# Side-chain replacements in a nanobody directed at a phage-related protein

The starting design is a 119-residue nanobody, modelled with CDR2 and CDR3 against the strands, loops and C-terminal helix of a phage-related protein from the Microgenomates group.

Target sequence: MYKIVYYTSPSGKSPIKEFINRSEARLRRKIVRQIDYLEEFGLTVQNRYLRKLSGTPLWESRILGGDNTRIISVAVIEKTVVVLHIFKKKSNKTPPGDIKISLQRYKGLTKYT

Starting design: ELQLVESGGGLVQAGGSLTVSCAASGFAFRLSAMGWSRQAPGKERELVAAILGGGIIIYADTVKGRFTISRDNAKNTLYLQMNSLKPEDTAMYYCAKIEIKPDGADYYWGQGTQVTVSG

Co-folded model of the target and the binder:
Amino acid sequence: MYKIVYYTSPSGKSPIKEFINRSEARLRRKIVRQIDYLEEFGLTVQNRYLRKLSGTPLWESRILGGDNTRIISVAVIEKTVVVLHIFKKKSNKTPPGDIKISLQRYKGLTKYT
Amino acid sequence: ELQLVESGGGLVQAGGSLTVSCAASGFAFRLSAMGWSRQAPGKERELVAAILGGGIIIYADTVKGRFTISRDNAKNTLYLQMNSLKPEDTAMYYCAKIEIKPDGADYYWGQGTQVTVSG
Repeated sequence: MYKIVYYTSPSGKSPIKEFINRSEARLRRKIVRQIDYLEEFGLTVQNRYLRKLSGTPLWESRILGGDNTRIISVAVIEKTVVVLHIFKKKSNKTPPGDIKISLQRYKGLTKYT
Repeated sequence: ELQLVESGGGLVQAGGSLTVSCAASGFAFRLSAMGWSRQAPGKERELVAAILGGGIIIYADTVKGRFTISRDNAKNTLYLQMNSLKPEDTAMYYCAKIEIKPDGADYYWGQGTQVTVSG
């Protein structure tokens, strides 16, 4: 089993929790199901809903159906996965802005100077 | 050079409380992820608690609600407050500097402080 942690901003707010709470019940259930999958199996190439974003430590989970929602996660320490970002996608390619947000949040975990 | 010196361990009765401390030097403590691990005789080391960047705090399920990790960046000191102690918490407790990298995490350990919970 893996521990799943949601990113929290310095102000104490979690944009992950906010996104989930504002989502329609159907989408919320799909997001929770994907997070449960991460808790059970972690970040693995055997999960067809999950892919590694090339050149980064980031992984992307996709939500099936018409929701076009993606979850960005990273492994940080022993059996711990941090959910960094959730967003809706306008194309098949992960938007550069959402990659930038996710990498900035990841960098905050590692304490760059 | 990097040094982590744990202190405050000892013998305590089940149900009791204890605080262990870690004095850090030789690196930028305030910029570093830090944590506590423990190892009981004949068992593998396990992560107990960690403070990552951005104020993210992680606890092992076995200690959640009973243990509190904290840090004082002005004193370069990491703390672990342990409440409602159980015999199963008996272990050597190690302070750790954690370096999170794209390919995993590296850990730098102190010498440890023994916590023994009786009864």

Numbering is sequential along each chain, not by an antibody scheme. Binder Leu47, Leu52, Ile58 and Ile100 cover target Val76 and Ile77. Binder Gly53 makes a backbone hydrogen bond with target Leu109, and binder Asp61 a salt bridge with target Lys3.

All structures and outcomes here are predicted rather than measured. Each mutant is compared with the parent sequence, the best design so far, and its replacements are carried forward only where stated.

## 1. Leu31Asp and Gly53Lys

In CDR1, Leu31 grazes target Lys111; in CDR2, Gly53 hydrogen-bonds to target Leu109. The pair is computed to be strongly unfavorable. No reliable complex emerges, so neither new charge can be singled out.

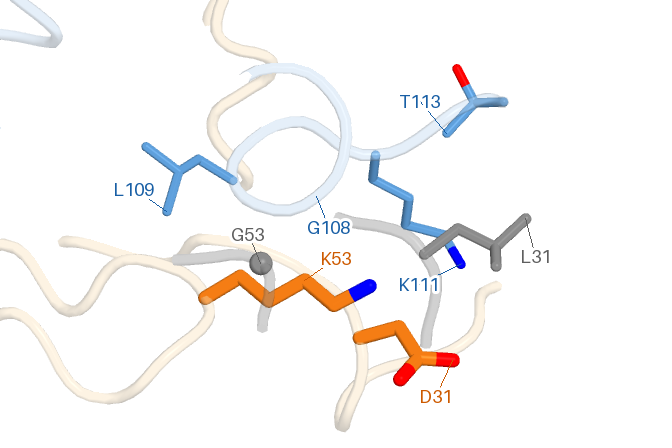
Gly53Lys and Leu31Asp near target Leu109 and Lys111, with old side chains gray, new ones orange and target residues blue. Only one of the repeated predictions is pictured each time, with dashes for its possible hydrogen bonds; the discussion ignores those that don't recur across predictions.

## 2. Gly53Arg and Pro102Ala

Gly53 bonds to target Leu109, while CDR3 Pro102 lightly contacts target Pro57 and Tyr106. Replacing both is computed to be highly unfavorable. The mutant has no dependable pose from which to infer a cause.

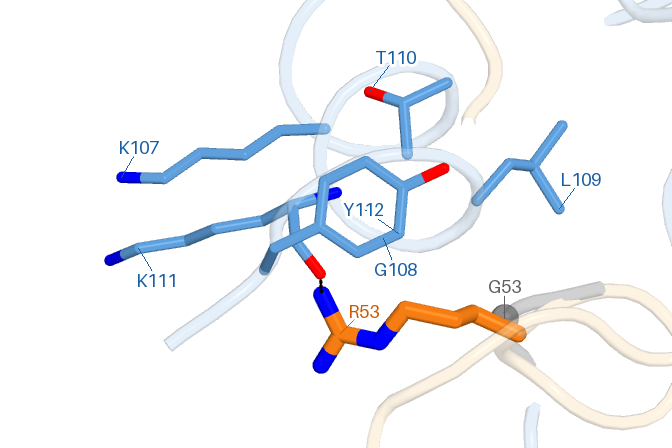
Gly53Arg beside target residues Lys107 to Tyr112.

## 3. Ala33Thr

Ala33 in CDR1 makes no consistent target contact. Threonine is computed to be favorable and enters the parent sequence. It rests against target Thr110 and Lys111, probably bridging a gap that alanine is too short to span.

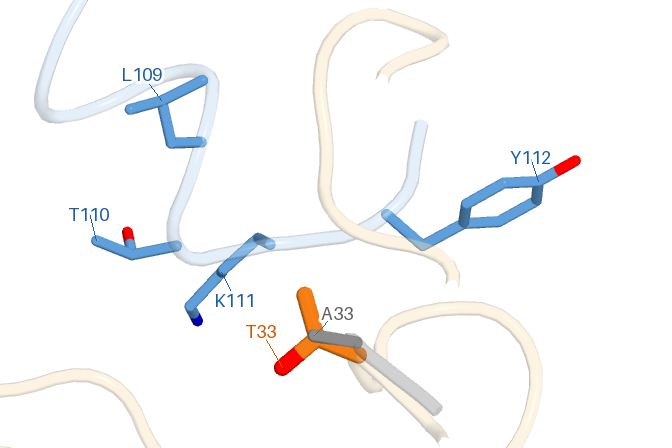
Ala33Thr with target Thr110 and Lys111.

## 4. Ile56Met and Pro102Met

CDR2 Ile56 lies against target Leu109, and Pro102 skims target Pro57 and Tyr106. This mutant is computed to be unfavorable. Met56 adds target Val5 and Val82, and Met102 covers target Gly55 to Pro57. However, binder Leu31 and Ile51 lose target Tyr112, and binder Thr33 loses target Lys111, which may outweigh the gains.

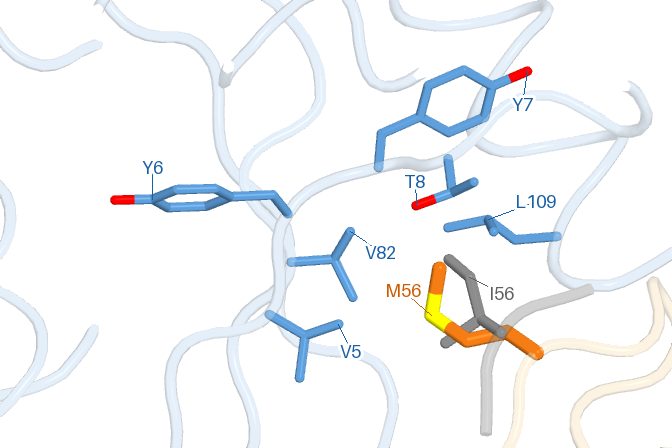
Ile56Met among target Val5, Val82 and Leu109.

## 5. Gly53Val

Gly53 holds target Leu109 through its backbone. Valine here is computed to be unfavorable. It keeps the bond and adds packing, but the contacts with target Lys111 and Tyr112 lost in mutant 4 disappear again, suggesting that its bulk displaces neighbors in this background.

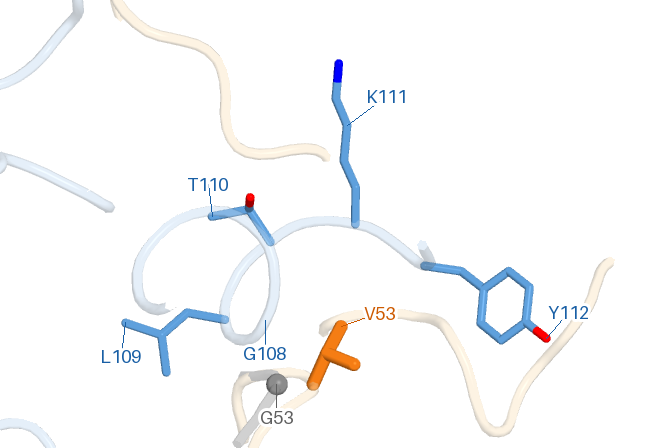
Gly53Val beside target Leu109 and Lys111.

## 6. Ile56Met

Ile56, which contacts target Leu109, is now replaced alone. The change is computed to be strongly unfavorable. Methionine reaches target Val5, but the same Lys111 and Tyr112 contacts on the target are lost. Comparison with mutant 4 suggests that Met102 softens the penalty.

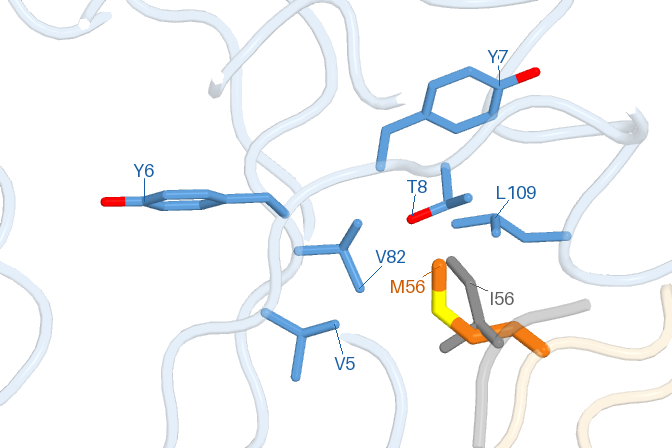
Ile56Met near target Val5 and Leu109.

## 7. Thr33Pro, Ile56Met and Pro102Met

Thr33 meets target Thr110 and Lys111, Ile56 meets target Leu109, and Pro102 grazes target Pro57 and Tyr106. Together the replacements are computed to be favorable, and all three are retained.

Pro33 keeps target Thr110, Met56 spans target Val5, Tyr7, Val82 and Leu109, and Met102 covers target Thr56 and Pro57. Only Pro33 distinguishes this from mutant 4, so its rigid ring may set CDR1 in a shape that accommodates the longer methionines.

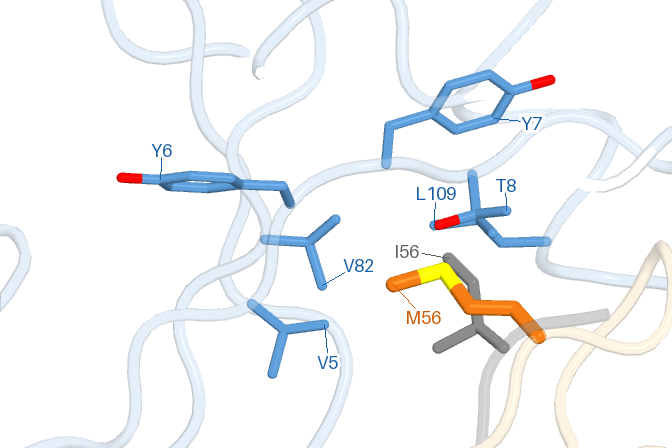
Ile56Met with target Val5, Tyr7, Val82 and Leu109.

## 8. Arg30Ser and Gly53Arg

CDR1 Arg30 brushes target Tyr112, and Gly53 bonds to target Leu109. The combination is computed to be unfavorable. Ser30 has no lasting contact, while Arg53 adds packing and a hydrogen bond to the backbone of target Lys107. Binder Leu31 and Ile51 release target Tyr112, a possible source of the penalty.

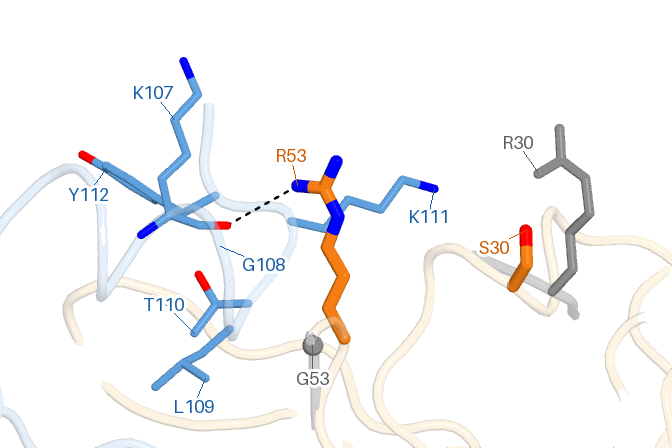
Gly53Arg and Arg30Ser along target Lys107 to Tyr112.

## 9. Gly54Asn and Met56Ile

CDR2 Gly54 lies loosely against target Pro10, Gly108 and the C-terminal tail; Met56 spans target Val5, Tyr7, Val82 and Leu109. Exchanging both is computed to be unfavorable. Asn54 hydrogen-bonds to target Tyr7 and Gly108, but Ile56 keeps only target Leu109. The lost hydrophobic packing plausibly costs more than the new bonds return.

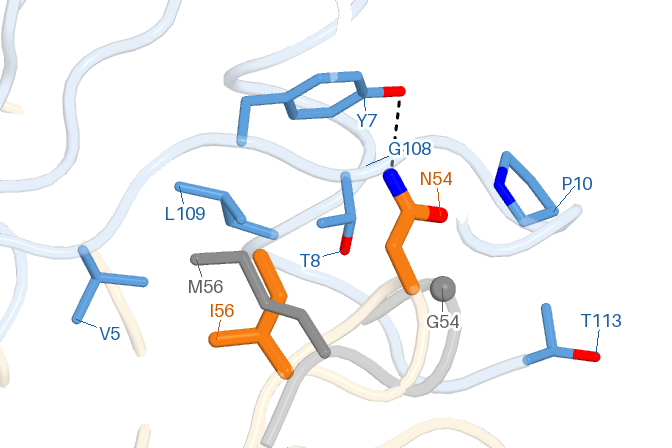
Gly54Asn and Met56Ile near target Tyr7, Gly108 and Leu109.

## 10. Leu31Asn

Leu31 shares a backbone hydrogen bond with target Tyr112. Asparagine is computed to be about neutral. It only grazes target Lys111 and Tyr112, suggesting that this bond alone contributes little.

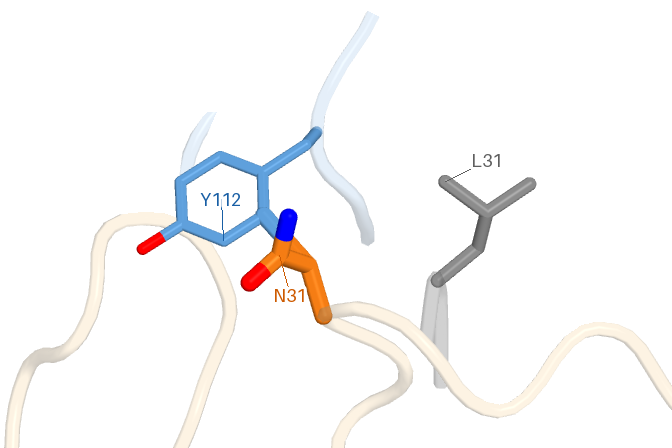
Leu31Asn beside target Tyr112.

## 11. Ser32Asp and Leu52Asn

CDR1 Ser32 brushes target Tyr112, and CDR2 Leu52 lightly contacts target Val76, Ile77, Leu109 and Tyr112. The mutant is computed to be highly unfavorable. No reliable pose results; polar groups may suit this largely hydrophobic surface poorly, although the two effects cannot be separated.

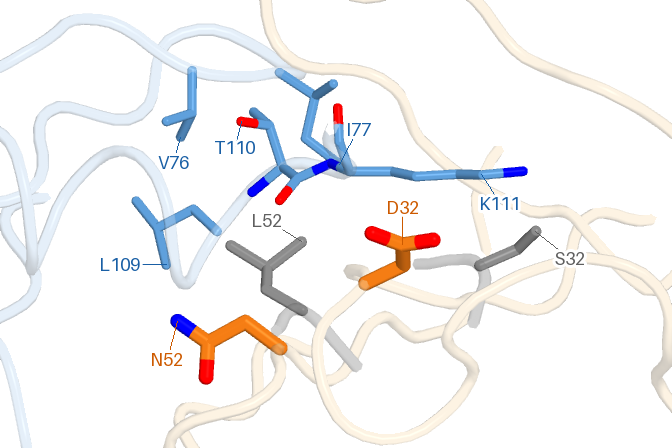
Leu52Asn and Ser32Asp with target Val76, Ile77 and Leu109.

## 12. Leu31Asn and Gly54Asn

Leu31 bonds to target Tyr112, while Gly54 skims target Pro10, Gly108 and the tail. This pairing is computed to be favorable, and both join the parent sequence.

Asn31 rests on target Tyr112, and Asn54 hydrogen-bonds to the backbones of target Thr8 and Gly108. Since Leu31Asn alone is neutral, the gain probably comes from Asn54 linking two segments of the target, at least when Asn31 is present.

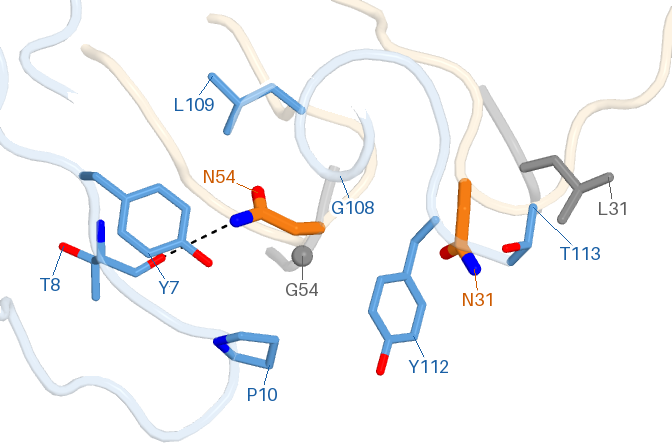
Gly54Asn and Leu31Asn near target Thr8, Gly108 and Tyr112.

## 13. Gly53Asp, Tyr59His and Asp103Asn

Gly53 and Tyr59 of CDR2 hydrogen-bond to target Leu109 and Lys3, respectively, and CDR3 Asp103 forms a salt bridge with target Lys52. Changing all three is computed to be strongly unfavorable. No dependable complex is obtained. Removing the salt bridge or placing a carboxylate near the carbonyls at the helix end could contribute.

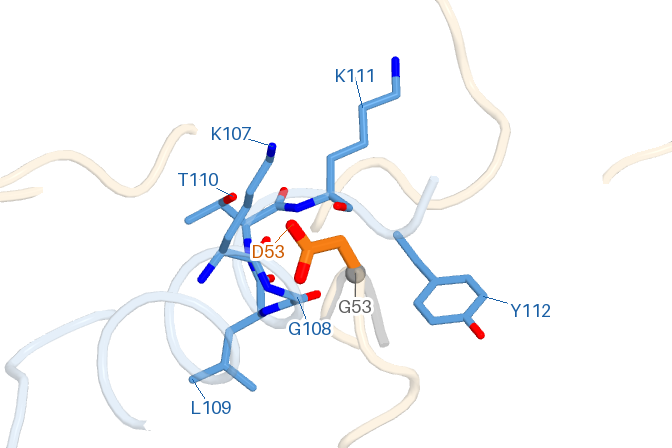
Gly53Asp, overlaid on the pose of the parent sequence, beside target Lys107 to Tyr112.

## 14. Gly53Val

Gly53 still bonds to target Leu109, now with different binder neighbors. Valine is computed to be essentially neutral. It preserves the bond and lies against target Leu109, Thr110 and Lys111. Losses elsewhere, including the bond from binder Lys101 to target Tyr106, may cancel that gain.

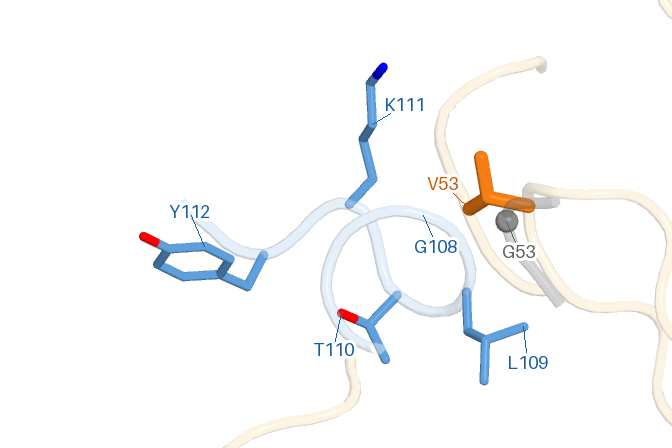
Gly53Val with target Leu109, Thr110 and Lys111.

## 15. Gly53Val and Ile100Val

Gly53 bonds to target Leu109, and CDR3 Ile100 contacts target Val76, Tyr106 and Thr110. The two valines are computed to be favorable and are carried forward.

Val53 sits as in mutant 14, while Val100 contacts target Thr110 and Tyr112. That comparison isolates Ile100Val in this background; its smaller side chain may let the helix end settle against both valines.

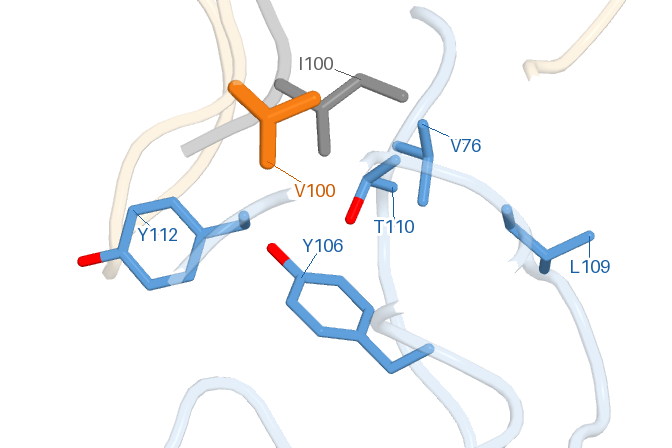
Ile100Val among target Val76, Tyr106, Thr110 and Tyr112.

## 16. Val53Ile and Val100Ile

Val53 covers target Leu109 to Lys111, and Val100 meets target Thr110 and Tyr112. Enlarging both is computed to be unfavorable. Ile53 gains no partners, Ile100 trades target Tyr112 for Val76 and Ile77, and binder Asp103 loses its salt bridge. The extra bulk may shift CDR3.

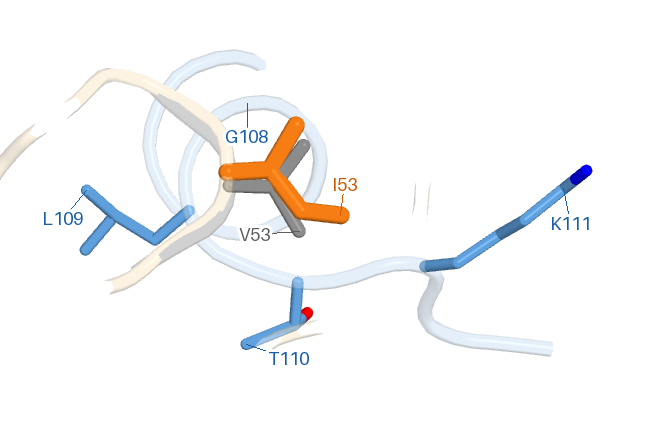
Val53Ile beside target Gly108 to Lys111.

## 17. Pro33Leu and Ile98Ala

Pro33 now only grazes target Leu109 and Thr110, and CDR3 Ile98 brushes target Val76 and Ile77. These replacements are computed to be unfavorable. Leu33 reaches target Val76 and Ile77, and Ala98 also meets Ile77, but binder Leu52 loses that contact and binder Asp103 its salt bridge. A rearrangement of the loops may be responsible.

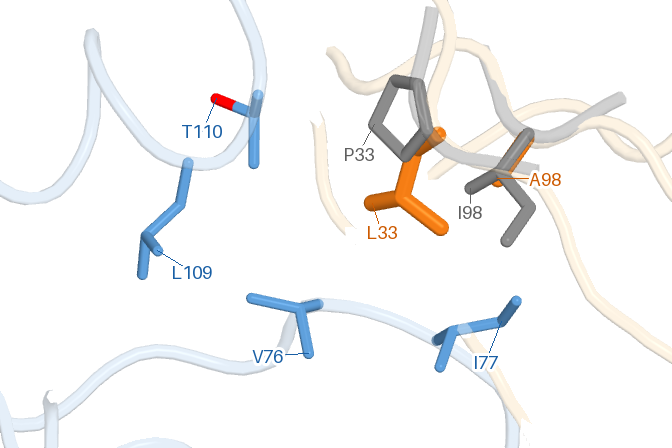
Pro33Leu and Ile98Ala near target Val76, Ile77 and Thr110.

## 18. Met56Ile and Tyr107Val

Met56 lies across target Val5, Tyr7, Thr8 and Leu109, while CDR3 Tyr107 rests on target Glu78 and hydrogen-bonds to its backbone. The pair is computed to be strongly unfavorable. No reliable pose remains; both shorter, branched side chains may fall short of their partners.

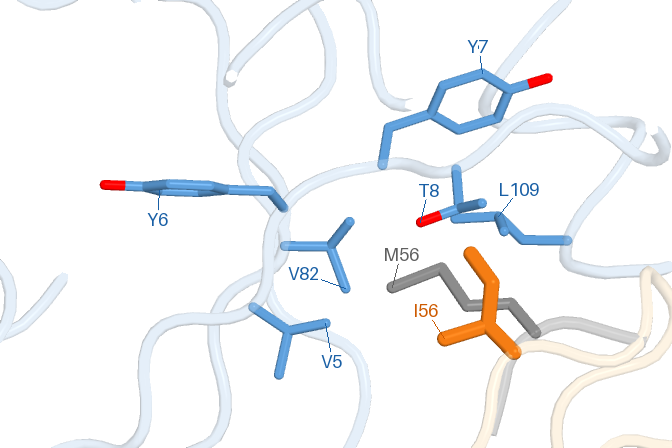
Met56Ile with target Val5, Tyr7, Thr8 and Leu109.

## 19. Leu52Tyr and Val53Ile

Leu52 contacts target Ile77 and Leu109, and Val53 covers target Leu109 to Lys111. This mutant is computed to be highly unfavorable. Tyr52 adds target Thr110 and Ile53 adds target Gly108, while binder Asn54 and Tyr107 lose some packing. Crowding is possible, but the contacts do not explain so large a penalty.

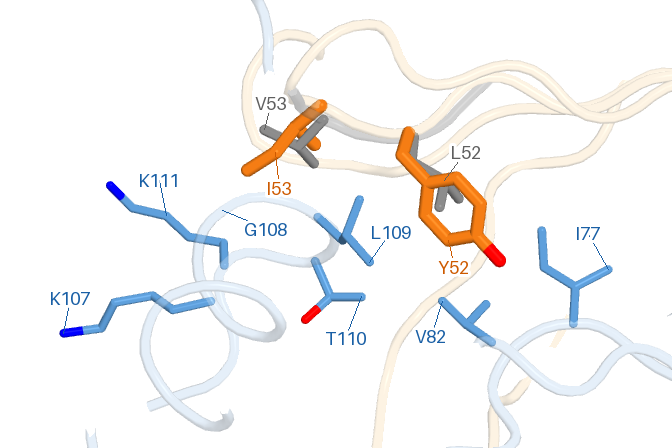
Val53Ile and Leu52Tyr near target Ile77, Leu109 and Thr110.

## The final design and the target's preferences

Mutant 15 is the best overall and is computed to be far more favorable than the starting design. It carries Leu31Asn, Ala33Pro, Gly53Val, Gly54Asn, Ile56Met, Ile100Val and Pro102Met.

Final design: ELQLVESGGGLVQAGGSLTVSCAASGFAFRNSPMGWSRQAPGKERELVAAILVNGMIIYADTVKGRFTISRDNAKNTLYLQMNSLKPEDTAMYYCAKIEVKMDGADYYWGQGTQVTVSG

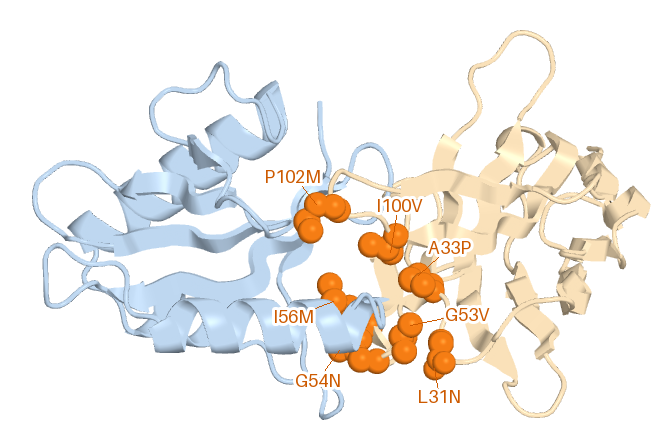
The final complex, with the target pale blue, the binder pale orange and side chains that differ from the start as orange spheres.

The predictions favor an interface centered on CDR2. Leucine at binder position 52 covers target Ile77 and Leu109, valine at 53 keeps the backbone bond to target Leu109, and asparagine at 54 links target Thr8 and Gly108. A long, flexible methionine at 56 reaches from the target's helix to its first strand. In CDR3, the preferred design has a compact valine at 100 and methionine at 102. It retains salt bridges from binder Asp61 and Asp103 to target Lys3 and Lys52, and the bond from binder Tyr107 to target Glu78.

These preferences depend on context: binder Met56 is favored only alongside Pro33 and Met102, and Val53 only alongside Val100. The predictions disfavor mutants with a charged residue or isoleucine at 53, or asparagine or tyrosine at 52, although each is tested only in combination. Overall, they favor closely fitting side chains that add packing without displacing the neighboring loops.